# Designing an antibody against an Iodobacter winged helix domain

The target is the NrtR DNA-binding winged helix domain-containing protein from Iodobacter.

Target sequence: MMPIFCLPERFTIAQLKSVTEAIIEKPVQRKSLMHRIEVSSIFNISDEKISSGGRLAQLYSLKPGADLMNFERNLSS

Starting antibody Fv, with each chain numbered sequentially: VH: QVQLQQSGPELVKPGASVKISCKASGYDFTDYSLSWVKQRPGEGPEWIGRILPEDGLTSSTGKFKDKATLTADKSSNTAYIHLSSLTSEDSAVYFCARDIFLGGSDYWGQGTTLTVSS VL: DIQMTQSPASLSASVGEAVTITCRLSENAGNYLAWYQQKQGKSPQLLVYRASNLAEGVPSRFSGSGSGTQFSLKINSLQPEDFGTYYCQHINLGSATFGGGTKLEIK

Co-folded model of the target and the binder:
């Protein structure tokens, strides 16, 4: 299982982007990732946000049993 | 000028299938998901599902899981909804729409009227 | 599935009046709620996204507010072109749900 360990239980889009790029070893455009998260069925929207640089960033989590590797494999193609 | 141009009206018999198209222009088709929406006469809209054209990833409500199949063709910038085993309950206007991330849909097709009649 | 209640179901008002339409949800939606206007025979048009952001080209007499389980759309100083049907929509990852609608008619 590639580095779910580098992704906290609740994470921002930026954190997911960094982990995903490390796994697939390719750049990922933020907009494309955002829409993929929206359509994918492996994530939840957390009811929490985190302050970053004076702005609130939405936090997300993986659903129980989520297959993050399959999600990231589809990005590598 | 973002535009979603849908195929024309369809008149079909019960039990048949139909494929409605939605051709996108004025933006990068692979950067946005597209939603499909059903609206029966005199009723409100009902969200069917969405597709990300980049790789064909979809999600849909359970009600439409066995009724509607969403596909996209990146080479023609066209999304499709395939409706199967048609009944009179499927008679409606069907819309495609471009999604804002967690924000609803900012550009809509003109709608395609489907009439299922014996 | 999330339950959504729009109220009122219908509303009569005069040009120049202010109206408020509400959308109540059975679950916390954060701010992931949109508002649409639909004219008879036309596609829906986005008015507000993420509860309070006006879509491009939408007049400033429209405003959205709320979070969590209750949201409002306010129209100040109604114009003739504002009559039609209004829908809220909750957006989630992998799903979306429309409210039942509010028909706004001229008095």
């Amino acid at each position: 299982m590639m580095p779910i360990f580098c992704l906290p239980e609740r994470f921002t889009i930026a954190q997911l982007k960094s982990v995903t790029e490390a796994i697939i070893e390719k750049p990922v455009q933020r907009k494309s990732l955002m829409h993929r998260i929206e359509v994918s069925s492996i994530f939840n929207i957390s009811d929490e946000k985190i302050s970053s640089g004076g702005r609130l960033a939405q936090l997300y989590s993986l659903k129980p049993g989520a297959d993050l590797m399959n999600f990231e494999r589809n990005l590598s193609s | 000028q973002v535009q979603l141009q849908q195929s024309g009206p369809e008149l079909v018999k019960p039990g048949a299938s139909v494929k409605i198209s939605c051709k996108a222009s004025g933006y990068d088709f692979t950067d946005y998901s597209l939603s499909w929406v059903k609206q029966r006469p005199g009723e409100g809209p009902e969200w069917i599902g969405r597709i990300l054209p980049e790789d064909g990833l979809t999600s849909s409500t359970g009600k439409f899981k066995d009724k509607a199949t969403l596909t996209a063709d990146k080479s023609s910038n066209t999304a499709y909804i395939h409706l199967s085993s048609l009944t009179s309950e499927d008679s409606a206007v069907y819309f495609c729409a471009r999604d804002i991330f967690l924000g609803g849909s900012d550009y809509w097709g003109q709608g395609t009227t489907l009439t299922v009649s014996s | 599935d999330i339950q959504m209640t729009q109220s009122p179901a219908s509303l009569s008002a005069s040009v120049g009046e202010a109206v408020t339409i509400t959308c109540r949800l059975s679950e916390n939606a954060g701010n992931y709620l949109a508002w649409y206007q639909q004219k008879q025979g036309k596609s829906p048009q986005l008015l507000v996204y993420r509860a309070s952001n006006l879509a491009e080209g939408v007049p400033s007499r429209f405003s959205g507010s709320g979070s969590g389980t209750q949201f409002s759309l306010k129209i100040n100083s109604l114009q003739p072109e504002d009559f039609g049907t209004y829908y809220c929509q909750h957006i989630n990852l992998g799903s979306a749900t429309f409210g039942g609608g509010t028909k706004l008619e001229i008095k």

All structures and outcomes here are computer predictions, untested by experiment.

## Around the target's His35 and Glu38

The first candidate changes VH leucine 52 to tyrosine and VL glycine 94 to threonine. The leucine rests against the target's His35 and Arg36, while the glycine hydrogen-bonds to its Glu38, backbone to backbone. According to the prediction, this variant binds far worse than the starting design, which remains the incumbent. No reliable complex emerges. Threonine may disturb a backbone shape that glycine allows, though either change could be responsible.

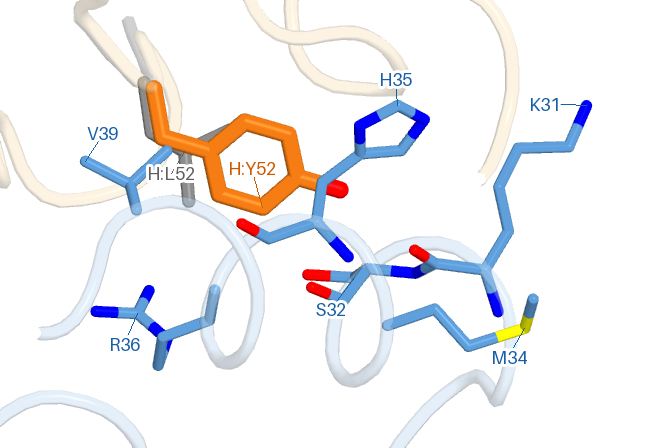
VH leucine 52 to tyrosine, overlaid on the earlier pose near the target's His35 and Arg36, with the old side chain gray, the new one orange and the target blue. Dashes in these pictures mark polar contacts in a single prediction; some don't hold up in repeat predictions, and the text doesn't count them.

Next come VH isoleucine 100 to valine and VL leucine 93 to tyrosine. The isoleucine only grazes the target's His35 and Glu38, but the leucine nestles among its Ile37, Glu38, Phe43, Asn44, Ile45 and Tyr60. In simulations, the variant is predicted to bind far less favorably than the incumbent and finds no convincing pose. Tyrosine may be too big for that largely hydrophobic patch.

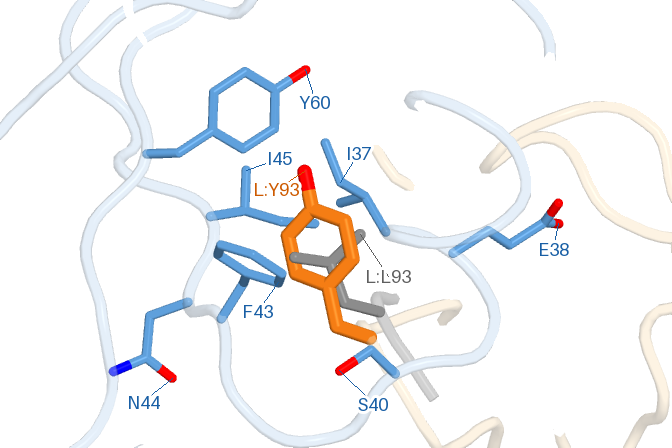
VL leucine 93 to tyrosine, with the target's Ile37, Phe43, Ile45 and Tyr60.

Another candidate combines VH isoleucine 100 to glutamate, VH leucine 102 to glycine and VL glycine 94 to threonine. Like VL Gly94, VH Leu102 bonds to the target's Glu38 through its backbone, and it also leans on Ile45. The predicted interaction is greatly weakened, leaving the pose uncertain. Losing the leucine's packing and loosening its loop could both contribute.

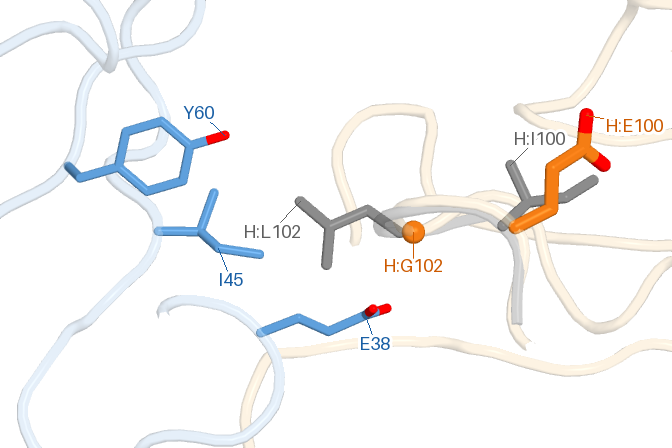
VH leucine 102 to glycine and isoleucine 100 to glutamate, overlaid on the earlier pose beside the target's Glu38, Ile45 and Tyr60.

VH isoleucine 100 to glutamate returns, now with VH leucine 57 to isoleucine and VL leucine 93 to valine. VH Leu57 lies against the target's Val39 and Ser40, and VL Leu93 occupies the hydrophobic patch. The changes seem to diminish predicted affinity. VH Ile57 shifts to the target's Arg36 and Val39, while VH Glu100 stays peripheral. VL Val93 loses the target's Phe43 and Tyr60, suggesting it is too short. VH Arg50's salt bridge to the target's Glu38 also disappears, despite new hydrogen bonds nearby.

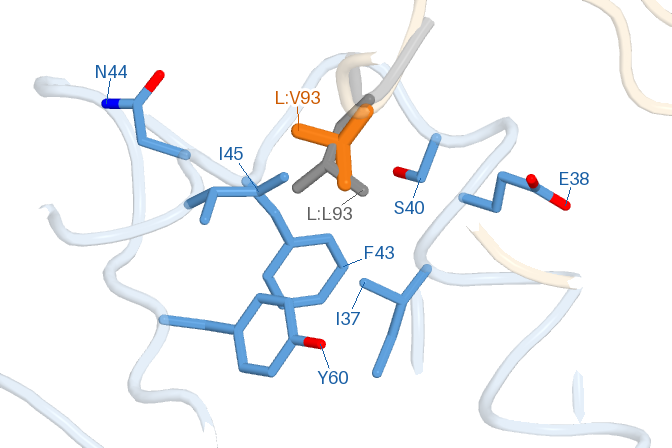
VL leucine 93 to valine, with the target's Ile37, Phe43, Ile45 and Tyr60.

## Charges facing the target's helix

This candidate changes VH aspartate 31 to lysine and VH arginine 50 to lysine. The aspartate touches the target's Lys31, and the arginine pairs with its Glu38 while contacting Val39. The model predicts worse binding than the incumbent's. VH Lys50 keeps the salt bridge, and VH Glu54 gains one to the target's Arg36. VH Lys31, however, only brushes the target's Gln29, Lys31 and His35, perhaps because the two lysines repel.

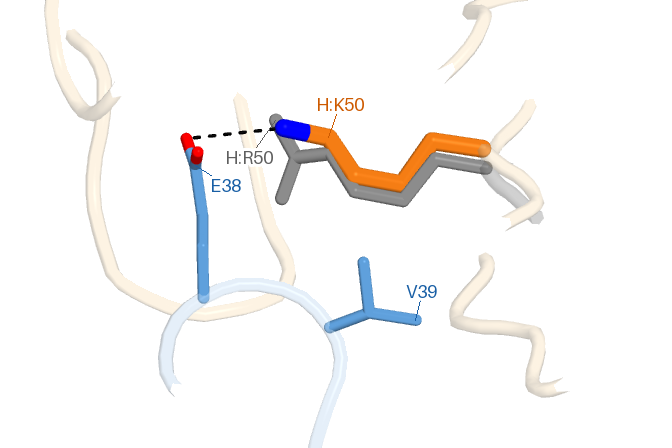
VH arginine 50 to lysine, beside the target's Glu38 and Val39.

Then come VH threonine 58 to arginine and VH aspartate 99 to asparagine. The threonine skims the target's Val39, and the aspartate sits near its likewise negative Glu38. The variant is predicted to bind more favorably and becomes the incumbent. Neither new residue makes much contact, but VH Arg50 gains a hydrogen bond to the backbone of the target's Glu38, and VH Asp31 gains one to the target's His35. Relief of charge repulsion is a plausible reason, though the changes are not tested separately.

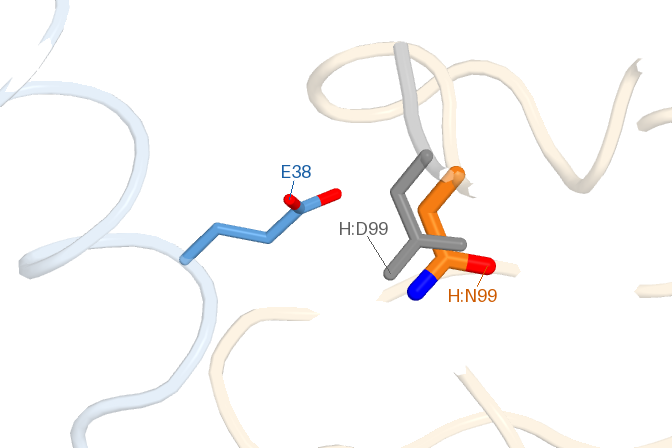
VH aspartate 99 to asparagine, near the target's Glu38.

## The hydrophobic patch and CDR-H2

The next pair is VH leucine 57 to valine and VL leucine 93 to tryptophan. The first leucine now covers the target's Arg36, Val39 and Ser40, and the second still sits against its Ile37, Phe43 and their neighbors. The modelled interaction is much weaker, with no dependable pose. Tryptophan, like tyrosine, probably overfills the patch.

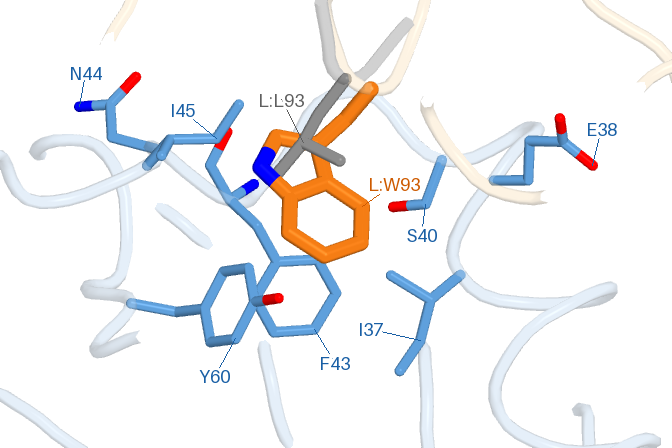
VL leucine 93 to tryptophan, with the target's Ile37, Phe43, Ile45 and Tyr60.

A VH-only candidate changes glutamate 54 to serine, serine 59 to tyrosine and isoleucine 100 to tyrosine. These residues respectively hydrogen-bond to the target's Ser32, bond to its Val39 backbone and graze its Glu38. The combination seems to cut predicted affinity sharply, and the complex cannot be placed with confidence. The added rings may crowd the interface.

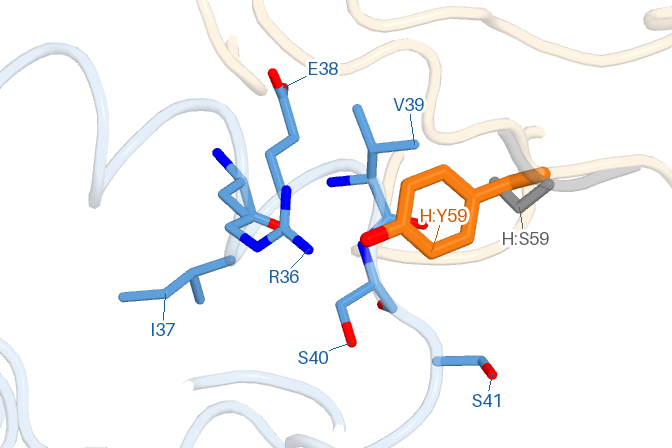
VH serine 59 to tyrosine, overlaid on the earlier pose near the target's Val39, Ser40 and Ser41.

Next are VH serine 33 to aspartate, VH leucine 52 to threonine and VL tyrosine 32 to leucine. The serine lightly touches the target's His35, Glu38 and Val39, and the leucine lies on His35 and Arg36. The tyrosine meets the target's Ile45 and hydrogen-bonds to Gln58. Predicted binding is far worse than the incumbent's, without a trustworthy pose. Aspartate may revive the repulsion near the target's Glu38, while the other changes shrink contacting side chains.

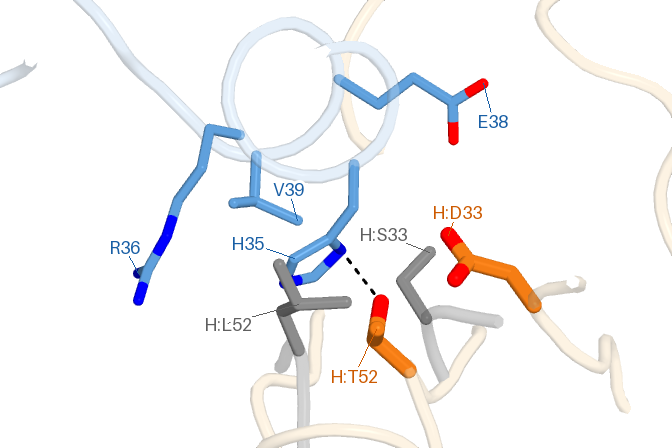
VH leucine 52 to threonine and serine 33 to aspartate, with the target's His35, Arg36, Glu38 and Val39.

Another candidate changes VH leucine 52 to phenylalanine, VH serine 59 to asparagine and VL asparagine 31 to glutamate. The VH residues contact the target's His35, Arg36 and Val39 backbone, while the VL asparagine has no consistent partner. This variant's computed binding is more favorable, and it takes over as incumbent. VH Phe52 extends the packing to the target's Ser32, VH Asn59 settles against its Val39, and VL Glu31 forms a salt bridge with its Lys49. VH Ser33 also gains hydrogen bonds to the target's His35. Broader packing and the new charge pair may share the credit. Since a ring fits at VH 52, the earlier tyrosine variant may have suffered from its hydroxyl or from VL Thr94.

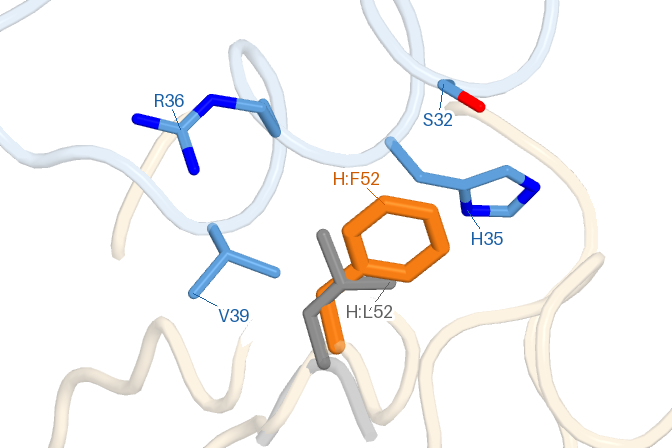
VH leucine 52 to phenylalanine, with the target's Ser32, His35, Arg36 and Val39.

On this background come VH glutamate 54 to histidine, VL tyrosine 32 to arginine and VL leucine 93 to glutamine. The glutamate bonds to the target's Ser32, the tyrosine to its Gln58, and the leucine fills the patch. The computed interaction is greatly weakened, and no clear pose forms. Polar replacements probably suit the surface around the target's Ile45 poorly.

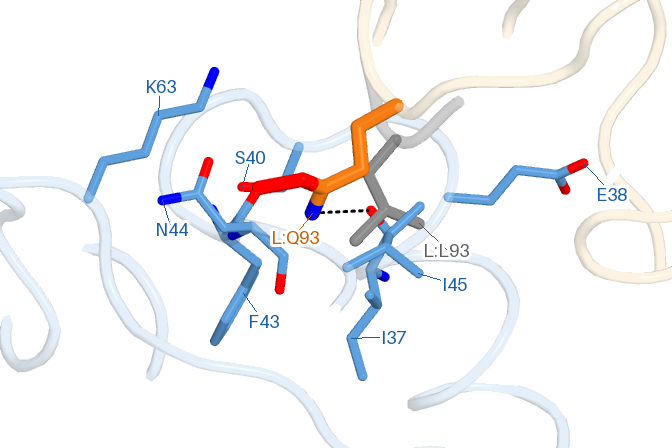
VL leucine 93 to glutamine, with the target's Ile37, Phe43 and Ile45.

## The loops surrounding the target's Glu38

This candidate changes VH asparagine 99 to lysine and VL glutamate 31 back to asparagine. The former skims the target's His35 and Glu38, and the latter pairs with its Lys49. The changes seem to lower predicted affinity steeply. VH Lys99 gains a salt bridge to the target's Glu38, but the Lys49 bridge goes, along with some contacts from VH Ser33, VH Phe52 and VL Gly94. The long lysine may unsettle its neighbors: a new salt bridge does not guarantee a better design.

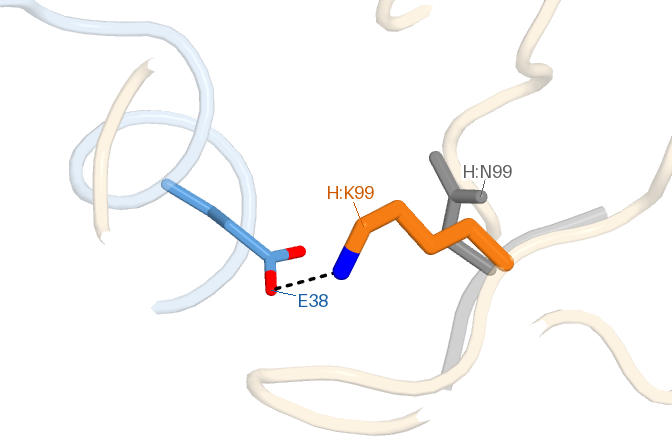
VH asparagine 99 to lysine, beside the target's Glu38.

In CDR-H3, VH phenylalanine 101 to serine accompanies VH leucine 102 to threonine. The ring lies against the target's Met34 and Glu38, and the leucine against its Ile45. According to the prediction, the variant binds far worse and lacks a credible pose. Small polar side chains likely cannot replace this hydrophobic cover.

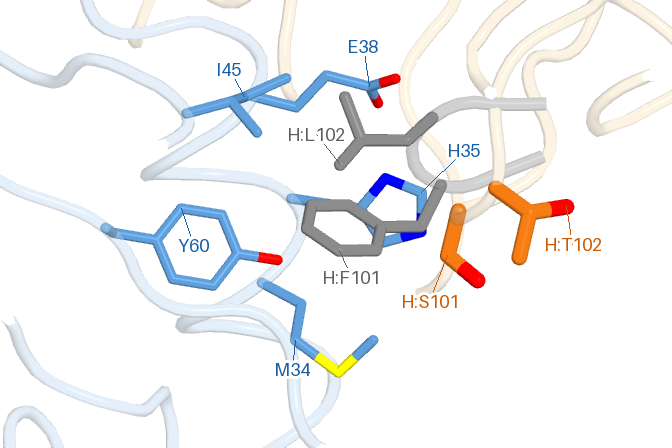
VH phenylalanine 101 to serine and leucine 102 to threonine, overlaid on the earlier pose by the target's Met34, Glu38 and Ile45.

Then come VH aspartate 55 to serine and VL glycine 94 to lysine. The aspartate forms a salt bridge with the target's Arg36, and the glycine bonds to the backbone of its Glu38 and Ser40. Modelled binding is far less favorable, with the pose unresolved. Serine gives up the charge pair, and there may be no room for a side chain at VL 94.

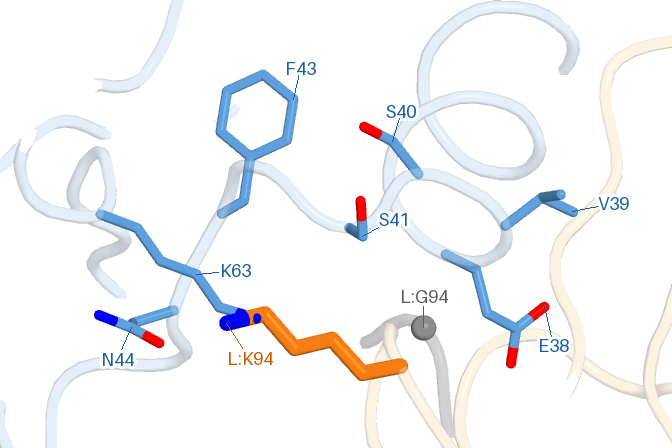
VL glycine 94 to lysine, overlaid on the earlier pose near the target's Glu38, Val39 and Ser40.

## The rim of the interface

A VL-only candidate changes glycine 30 to leucine and isoleucine 91 to valine. The glycine has no lasting contact, and the isoleucine grazes the target's Glu38. The predicted interaction is strengthened, making this the incumbent. VL Leu30 reaches the target's Ile45 and Asp47, while VL Val91 remains marginal. The added packing probably explains the gain, even though VH Asp31 loses its bond to the target's His35.

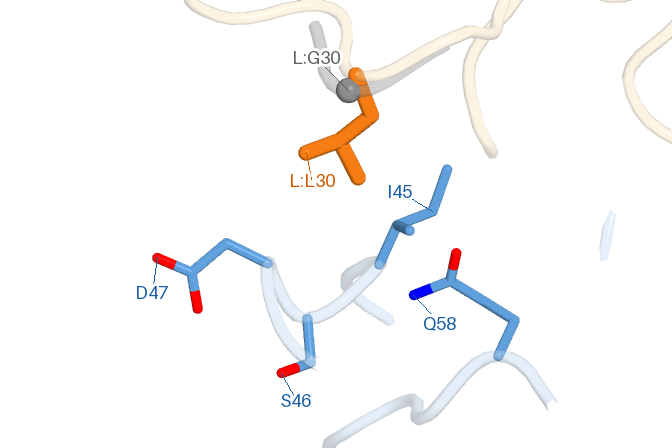
VL glycine 30 to leucine, with the target's Ile45, Ser46, Asp47 and Gln58.

Next are VH glutamate 54 to tryptophan, VL glutamate 31 to asparagine and VL leucine 93 to isoleucine. The old residues engage the target's Ser32, Lys49 and hydrophobic patch, respectively. This set seems to diminish predicted affinity. VH Trp54 finds the target's Leu75, but the Ser32 and Lys49 interactions vanish, and VL Ile93 loses the target's Glu38 and Asn44. The new packing apparently cannot offset those losses.

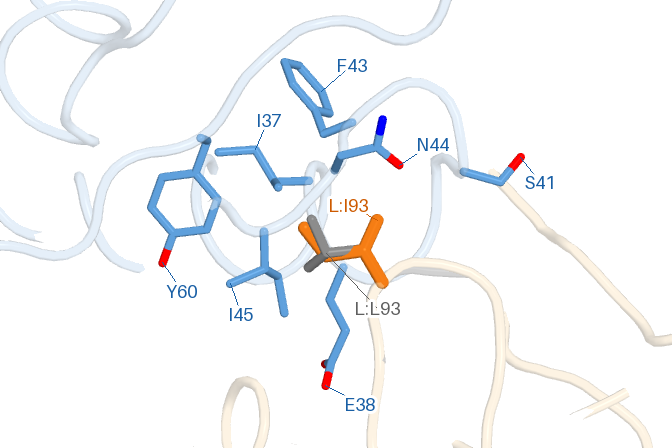
VL leucine 93 to isoleucine, with the target's Ile37, Glu38, Phe43, Asn44 and Ile45.

In CDR-H1, VH aspartate 31 to tyrosine joins VH tyrosine 32 to glutamate. Both old residues contact the target's Lys31, and the tyrosine also rests on its His35. The model predicts worse binding than the incumbent's. VH Glu32 forms a salt bridge with the target's Lys31, but VH Tyr31 makes only glancing contact. VH positions 32 and 33 both stop packing against the target's His35, which may outweigh the bridge.

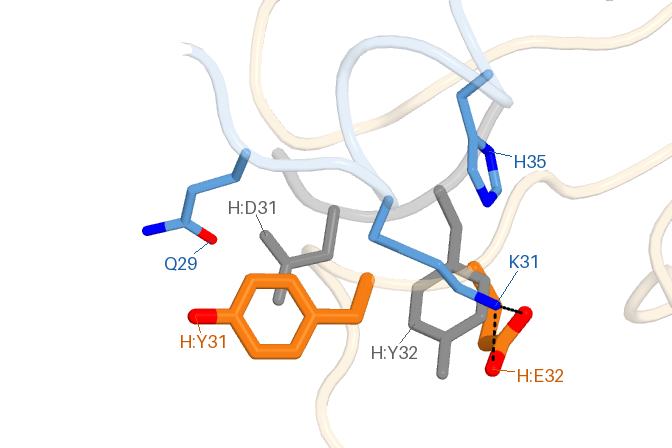
VH aspartate 31 to tyrosine and tyrosine 32 to glutamate, with the target's Gln29, Lys31 and His35.

## What this target wants

The best design carries VH Phe52, Arg58, Asn59 and Asn99 with VL Leu30, Glu31 and Val91. It is predicted to bind far better than the start, with moderate confidence in the modelled interface.

Final sequence: VH: QVQLQQSGPELVKPGASVKISCKASGYDFTDYSLSWVKQRPGEGPEWIGRIFPEDGLRNSTGKFKDKATLTADKSSNTAYIHLSSLTSEDSAVYFCARNIFLGGSDYWGQGTTLTVSS VL: DIQMTQSPASLSASVGEAVTITCRLSENALEYLAWYQQKQGKSPQLLVYRASNLAEGVPSRFSGSGSGTQFSLKINSLQPEDFGTYYCQHVNLGSATFGGGTKLEIK

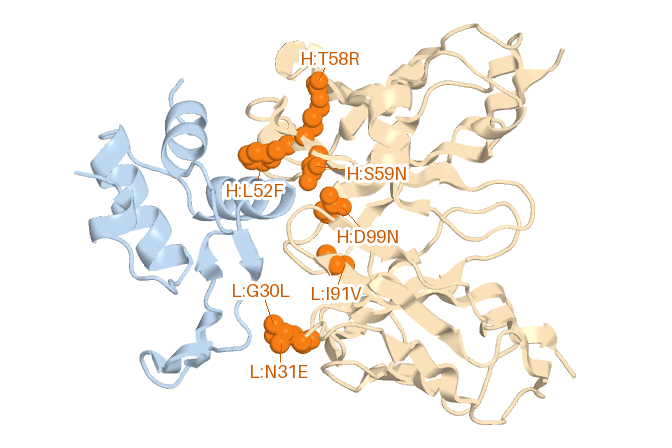
The final complex, with the target pale blue, the binder pale orange and the side chains that differ from the start as orange spheres.

Every candidate combines changes, so preferences at single positions are inferences. The predictions favor surrounding the target's Glu38 with VH Arg50, a small polar VH Ser33, a neutral VH Asn99 and backbone bonds from VH Leu102 and VL Gly94. They favor leucine at VL 93 for the patch around the target's Ile37, Phe43 and Tyr60, with VH Leu102, VL Leu30 and VL Tyr32 covering its Ile45.

Along the target's helix, the predictions favor rings at VH 32, 52 and 101, and leucine at VH 57. At the edges, they favor acidic side chains at VH 31, VH 55 and VL 31, facing the target's Lys31, Arg36 and Lys49, with VH Glu54 bonding to its Ser32.

They argue against larger, smaller or polar replacements for VL Leu93, any side chain at VL 94, either charge at VH 99, and trading established packing for a new salt bridge.